Binder design against a winged helix two-component transcriptional regulator

The target is a two-component transcriptional regulator of the winged helix family, from the Patescibacteria group.

Target sequence: MKYKILLVEDDKFLSSMYAHKLSKEDVFEVKLATTGAAGLSLALEWQPDLILLDIFLPEVDGLTILKKIREEKTIQQPAIIMLTNLDEKEQIDTALQYNVDDYLIKAHFLPNEVINKVKAALKKKFASPRISSHSAL

Starting minibinder: NSEREKEKREAREELLKVIEEVENEEQKEYLRERLREMLKDPEYSAEIIRRRFMQLVEMTQEFVEEMEKQ

Modelled complex:
Amino acid sequence: MKYKILLVEDDKFLSSMYAHKLSKEDVFEVKLATTGAAGLSLALEWQPDLILLDIFLPEVDGLTILKKIREEKTIQQPAIIMLTNLDEKEQIDTALQYNVDDYLIKAHFLPNEVINKVKAALKKKFASPRISSHSAL
Amino acid sequence: NSEREKEKREAREELLKVIEEVENEEQKEYLRERLREMLKDPEYSAEIIRRRFMQLVEMTQEFVEEMEKQ
Repeated sequence: MKYKILLVEDDKFLSSMYAHKLSKEDVFEVKLATTGAAGLSLALEWQPDLILLDIFLPEVDGLTILKKIREEKTIQQPAIIMLTNLDEKEQIDTALQYNVDDYLIKAHFLPNEVINKVKAALKKKFASPRISSHSAL
Repeated sequence: NSEREKEKREAREELLKVIEEVENEEQKEYLRERLREMLKDPEYSAEIIRRRFMQLVEMTQEFVEEMEKQ
């Protein structure tokens, strides 16, 4: 069974490179959205396991998409990693408020490092819950 | 400070010449943007920028070559 990865990114070179590198992983099924509206539609209809999400996008920005996904009660919630050039505290704090799994500044990470972050987030999300005793209270 | 700024300026000039040798125009534009972002990041020294940027050049070149074989 493959993990469904949605990449939401409008830069042609970057998006094709990441889609290619992600697709080389046998355990991934990858879809690309190059606008915010397409990204939101796929997030709700295809229900990926993880979304790599840029903030600066045509039509609908990535923080708006993040908010809408996290507020949707009818889906299984995906892991969400922000992959963006925006590094201001306000935007990072907003993303954290909506429970992103990571916030990656594009300039700080080589493509292979981003792939490793995707794998780590999926491993954490699909690991057996070990905190069940906490929830009894 | 001025020594750190000088080292980053020298790295910028060196790495822009590397970009000029790249043939793929979309790759060039991507690399220019990434270099600009690395240079303005205060966490990066010139030595780190050189090393990581050259890794990025190599990885993007491998991608371009793989796509051209399609």

All structures and binding effects described here come from computation, not measurement.

What does R52I/F63L do to the starting design?

Result: Predicted affinity decreases sharply, and the mutant cannot be placed reliably on the target. Originally, R52 in binder helix 3 reaches the target's H108 backbone, L110 and E113, while F63 lies against target F13, S16, M17 and H20. Losing a charge and an aromatic ring together may weaken both anchors. The starting design remains the running best.

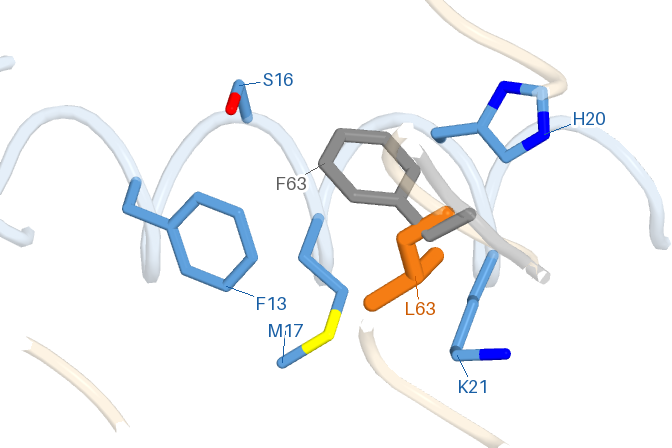
F63L is overlaid on the earlier pose near target F13, S16, M17 and H20, with the old side chain gray, the new one orange and target residues blue. Dashes in these pictures mark polar contacts in a single prediction; the text goes by what most predictions agree on, which may be fewer bonds.

What happens with E33R/E37R in binder helix 2?

Result: The mutant is a better predicted binder and becomes the running best. E33 sits near the like charge of target D11, whereas R33 forms a salt bridge with it. R37 rests against target N85, which E37 only grazes. Turning repulsion into attraction is a likely contributor, though the replacements are not tested separately.

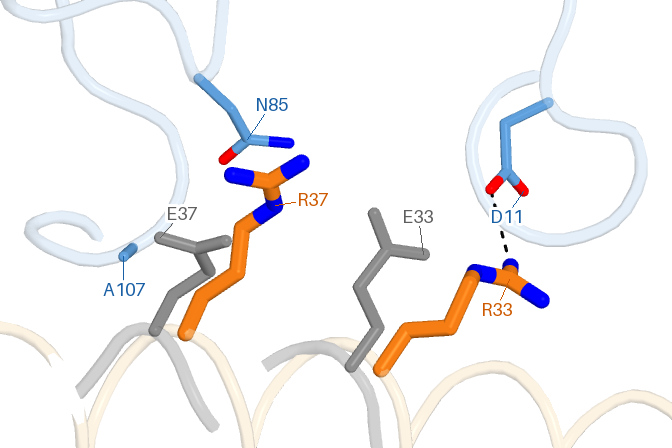
E33R and E37R are shown with target D11, N85 and A107.

How does Q27I/R34Y, also in helix 2, compare?

Result: It is disfavored by the calculation and is dropped. I27 meets target F13 as Q27 does. Y34 keeps the arginine's hydrogen bonds to the target backbone at A107 and F109, but not K106. Farther away, binder T60 loses target M17 and binder V64 loses F13, suggesting that the hydrophobic packing has shifted.

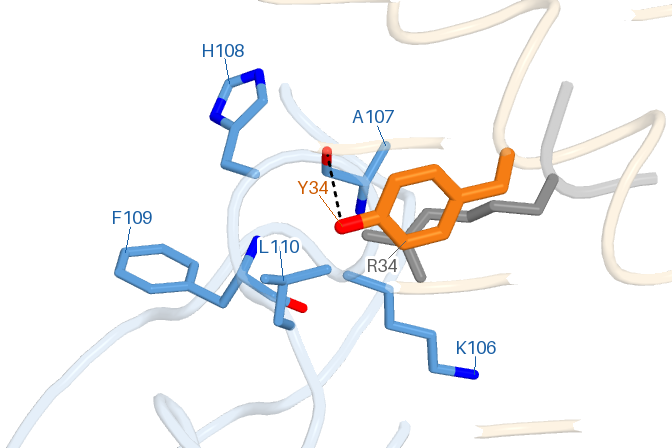
R34Y is shown with target K106, A107, H108, F109 and L110.

What follows from D41S/M59Q, in a binder loop and helix 3?

Result: Predicted affinity increases, making this the running best. Q59 keeps the methionine's packing against target P111 and N112, and its amide adds a hydrogen bond to the N112 backbone. That may outweigh the losses: S41 lacks the aspartate's hydrogen bond to target H108 in this model, and binder Y44 loses its bond to the target's A107 backbone.

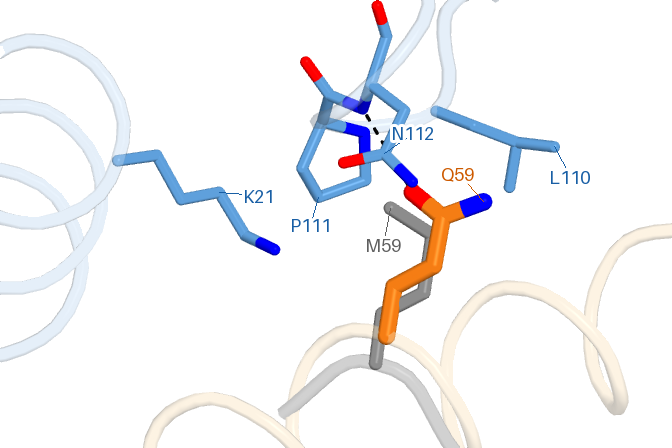
M59Q is shown with target K21, L110, P111 and N112.

Where does Q55M/F63W in helix 3 stand?

Result: The mutant is predicted to bind more weakly and is set aside. M55 still lies against target L110, and W63 against target F13, S16, M17 and H20. The unchanged partners offer no explanation, although the bulkier indole may fit less comfortably.

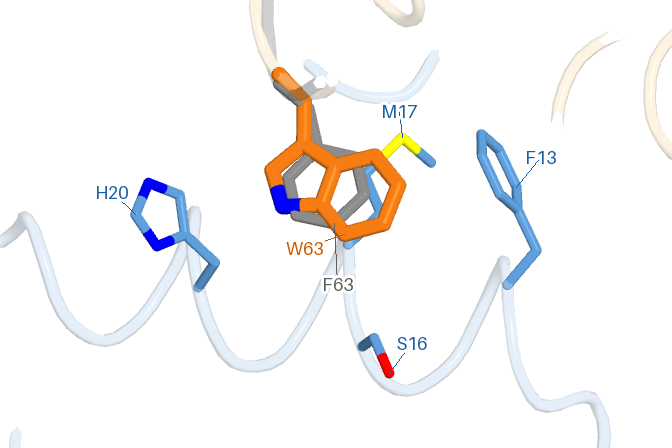
F63W is shown with target F13, S16, M17 and H20.

What is the effect of R34H/Y44L, in helix 2 and the following loop?

Result: The mutant is superior by the score and takes over as the running best. H34 stays against target A107 but gives up the arginine's backbone hydrogen bonds. L44 stays against target H108 without the tyrosine's bond to that residue's backbone, and binder E43 now touches H108 too. Smaller side chains may settle better here, but the contacts alone do not explain the gain.

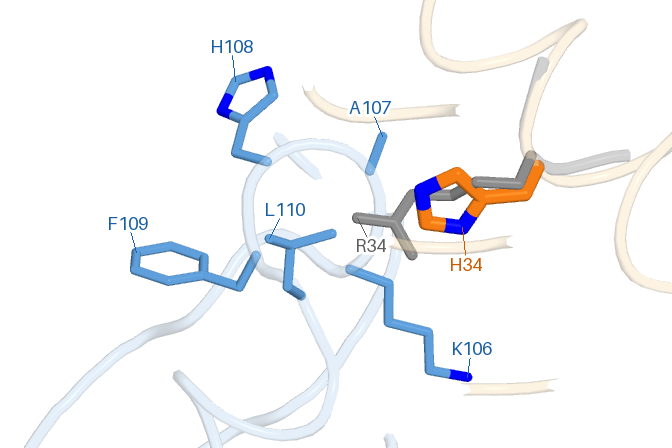
R34H is shown with target K106, A107, H108, F109 and L110.

How does R52K/K69R in helix 3 fare?

Result: Predicted affinity is about the same, so the running best stays. K52 keeps the salt bridge to target E113 while losing the arginine's contacts with H108 and L110. Neither residue at binder position 69 engages the target steadily. Positive charge may therefore be the main requirement at 52, consistent with the poor showing of the isoleucine mutant.

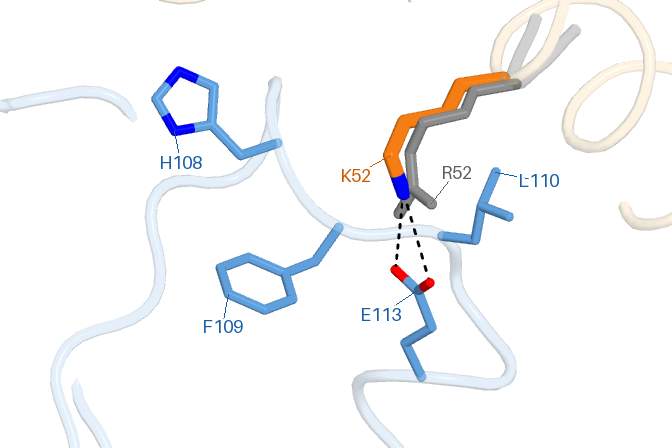
R52K is shown with target H108, F109, L110 and E113.

What about shortening two helix 3 acids with E65D/E66D?

Result: The calculation sees little difference, and the pair is not kept. Binder position 65 has no lasting target contact in either form. D66 preserves the hydrogen bond to target H20 and the salt bridge to K24, and also packs against H20. A carboxylate apparently serves at either length.

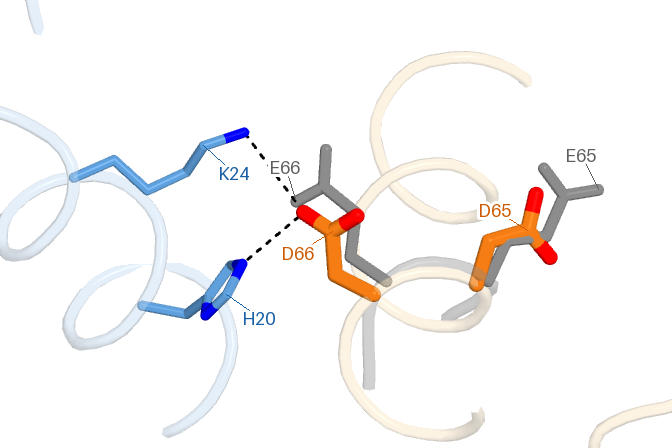
E65D and E66D are shown with target H20 and K24.

What does L56Q/V64I do along the same helix?

Result: Predicted binding is essentially unchanged, as is the running best. Q56 touches target P111 as leucine does, and I64 takes over the valine's contact with target F13. Glutamine's methylene groups may supply enough nonpolar surface for the proline.

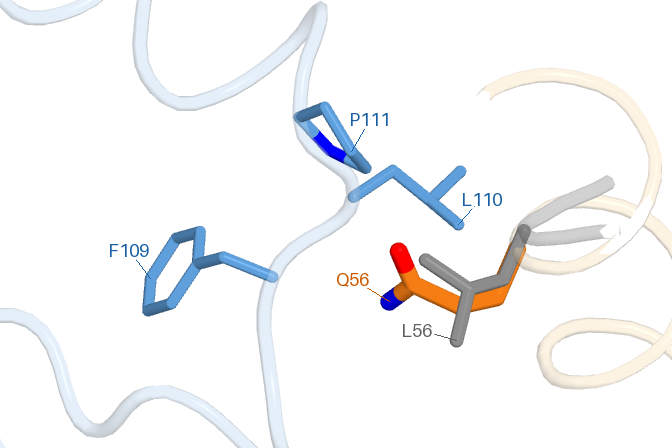
L56Q is shown with target F109, L110 and P111.

How does V64I/M67Q compare?

Result: The mutant is level by the score and is not adopted. Binder I64 again meets target F13. Near the end of helix 3, Q67 exchanges the methionine's packing against target H20 for a hydrogen bond to it. Histidine can partner either chemistry, and this mutant suggests no preference.

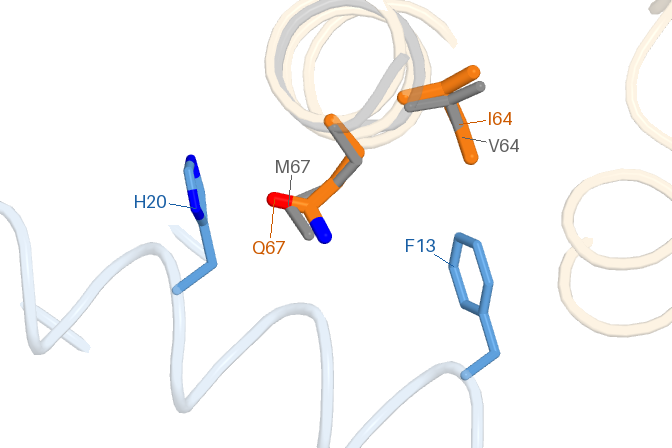
V64I and M67Q are shown with target F13 and H20.

What comes of T60M/E62Q in helix 3?

Result: This is a poorer predicted binder, and the running best holds. T60 touches target F13 and M17, but M60 reaches only F13, while binder Y30 picks up M17. Q62 loses the glutamate's faint contact with target K21 and K24. A longer side chain may disturb the packing, or the lost negative charge may matter beside those lysines.

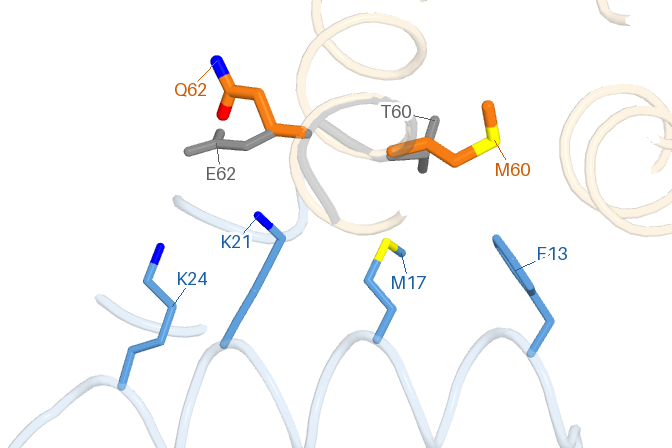
T60M and E62Q are shown with target F13, M17, K21 and K24.

What happens at the binder's C-terminal end with M67T/Q70N?

Result: Predicted affinity hardly moves, and neither replacement is retained. T67 lies against target H20 as methionine does, while N70 loses the glutamine's marginal contact with it. This edge of the interface seems to tolerate shorter side chains.

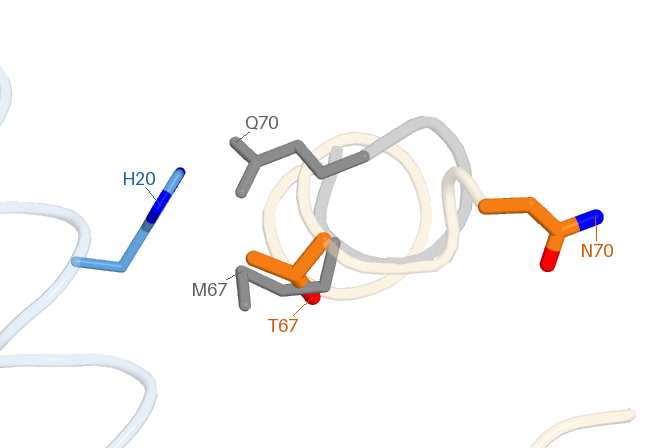
M67T and Q70N are shown with target H20.

How does Q27G/M38F in helix 2 perform?

Result: It is strongly disfavored by the calculation and is discarded. G27 gives up most of the glutamine's contact with target F13, and glycine may also destabilize the helix. F38 presses against target A107, which methionine only brushes. Meanwhile, binder S41, which hydrogen-bonds to target H108 in the running best, loses that contact, and binder E43 and L44 lose H108 too.

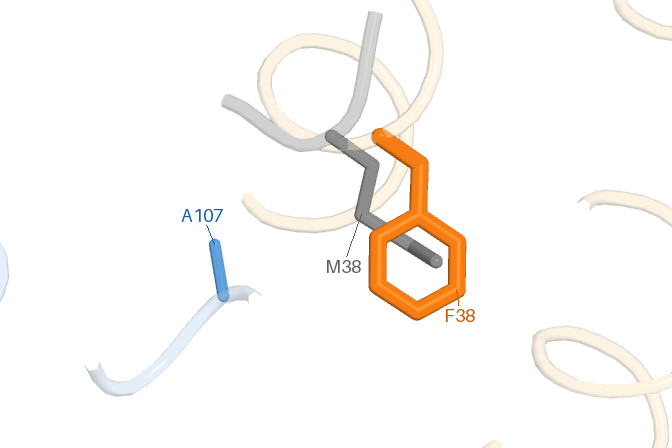
M38F is shown with target A107.

What is the outcome of F63Y/M67F in helix 3?

Result: The mutant is a comparable predicted binder, leaving the running best in place. Y63 keeps the phenylalanine's partners, target F13, S16, M17 and H20, whereas F67 loses steady contact with H20. Given the leucine and tryptophan mutants, a single aromatic ring may suit binder position 63 best, though each was tested alongside another replacement.

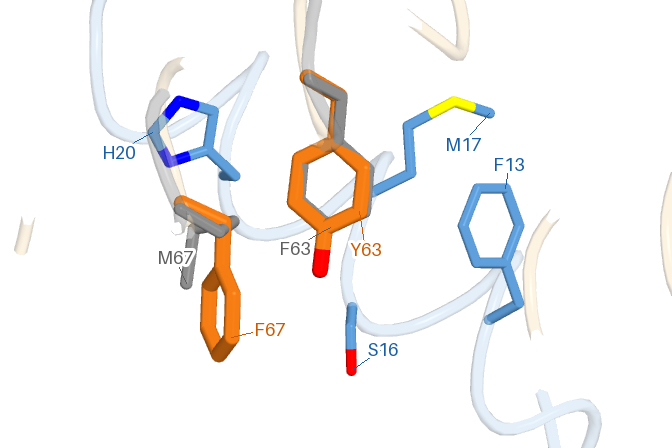
F63Y and M67F are shown with target F13, S16, M17 and H20.

What does M38F/E43H do in helix 2 and the adjoining loop?

Result: Predicted affinity decreases, so the mutant is passed over. F38 again packs against target A107, while binder H34 loses that contact. H43 lacks the glutamate's contact with target H108, and binder S41 and L44 also let go of it. The recurring pattern suggests that a ring at 38 pushes the binder's loop away.

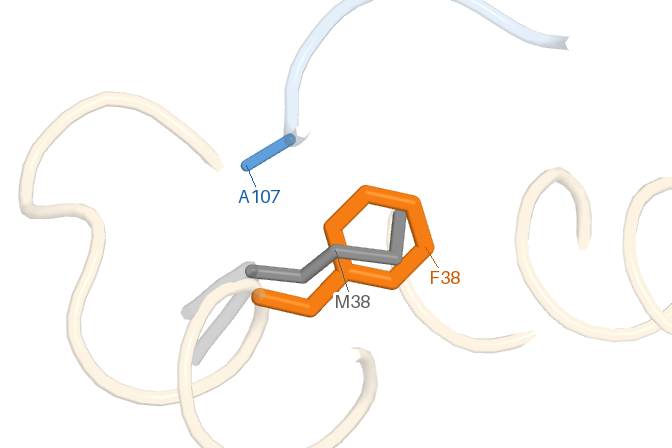
M38F is shown with target A107.

How does R33D/M38Y in helix 2 turn out?

Result: The mutant is inferior by the score and is not carried forward. D33 forfeits the arginine's salt bridge and restores a charge like that of target D11. Y38 packs against target A107, and once more binder S41, E43 and L44 lose target H108. Either replacement could account for the decline.

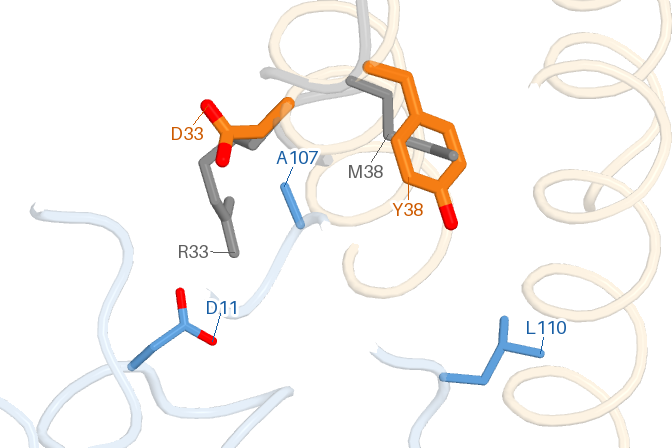
R33D and M38Y are shown with target D11, A107 and L110.

Where does E43D/Q55M, in the loop and helix 3, stand?

Result: It is predicted to bind about as tightly as the running best, which is retained. D43 preserves the contact with target H108, and M55 the contact with target L110. Since Q55M appears tolerated here, F63W is the likelier cause of the earlier Q55M/F63W decline.

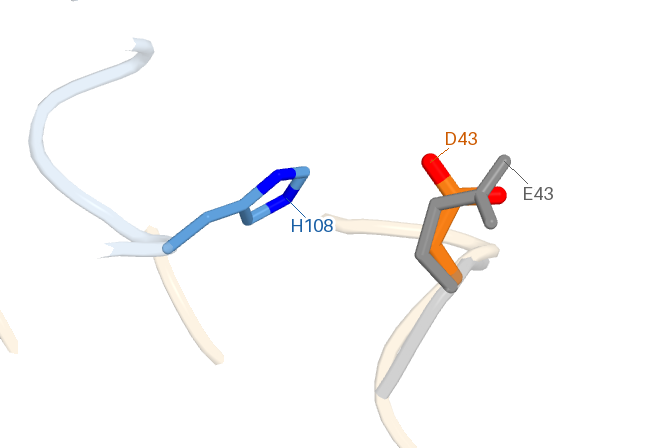
E43D is shown with target H108.

The overall best design carries E33R/R34H/E37R/D41S/Y44L/M59Q. It is a far better predicted binder than the start, and its interface is modelled with confidence.

Final sequence: NSEREKEKREAREELLKVIEEVENEEQKEYLRRHLRRMLKSPELSAEIIRRRFMQLVEQTQEFVEEMEKQ

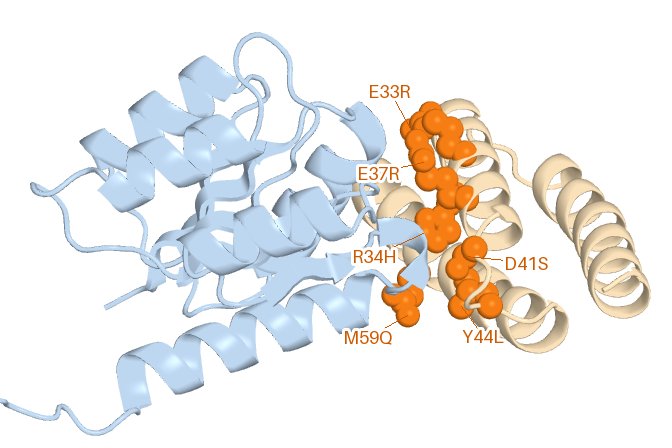
The final complex shows the target in pale blue, the binder in pale orange and the side chains that differ from the start as orange spheres.

What does this target want from a binder? With every replacement tested in a pair, the preferences are inferences. The predictions favor covering target F13, L14 and M17 with binder Q27, Y30, T60, F63 and V64, using phenylalanine or tyrosine at 63 and a compact residue at 60. They also favor complementary charges: arginine at binder 33 for target D11, arginine or lysine at 52 for target E113, and an acid at 66 for target H20 and K24.

Along the target's loops and adjoining helices, the favored design places R37 against N85, H34 against A107, and S41, E43 and L44 around H108, while Q59 hydrogen-bonds to the N112 backbone. Binder positions 55, 56 and 67 accept both polar and nonpolar side chains.

The predictions argue against an acid at binder 33, an aromatic ring at 38, glycine at 27 and tryptophan at 63. They also disfavor the pairs Q27I/R34Y and T60M/E62Q, and strongly disfavor removing the charge at 52 together with the ring at 63.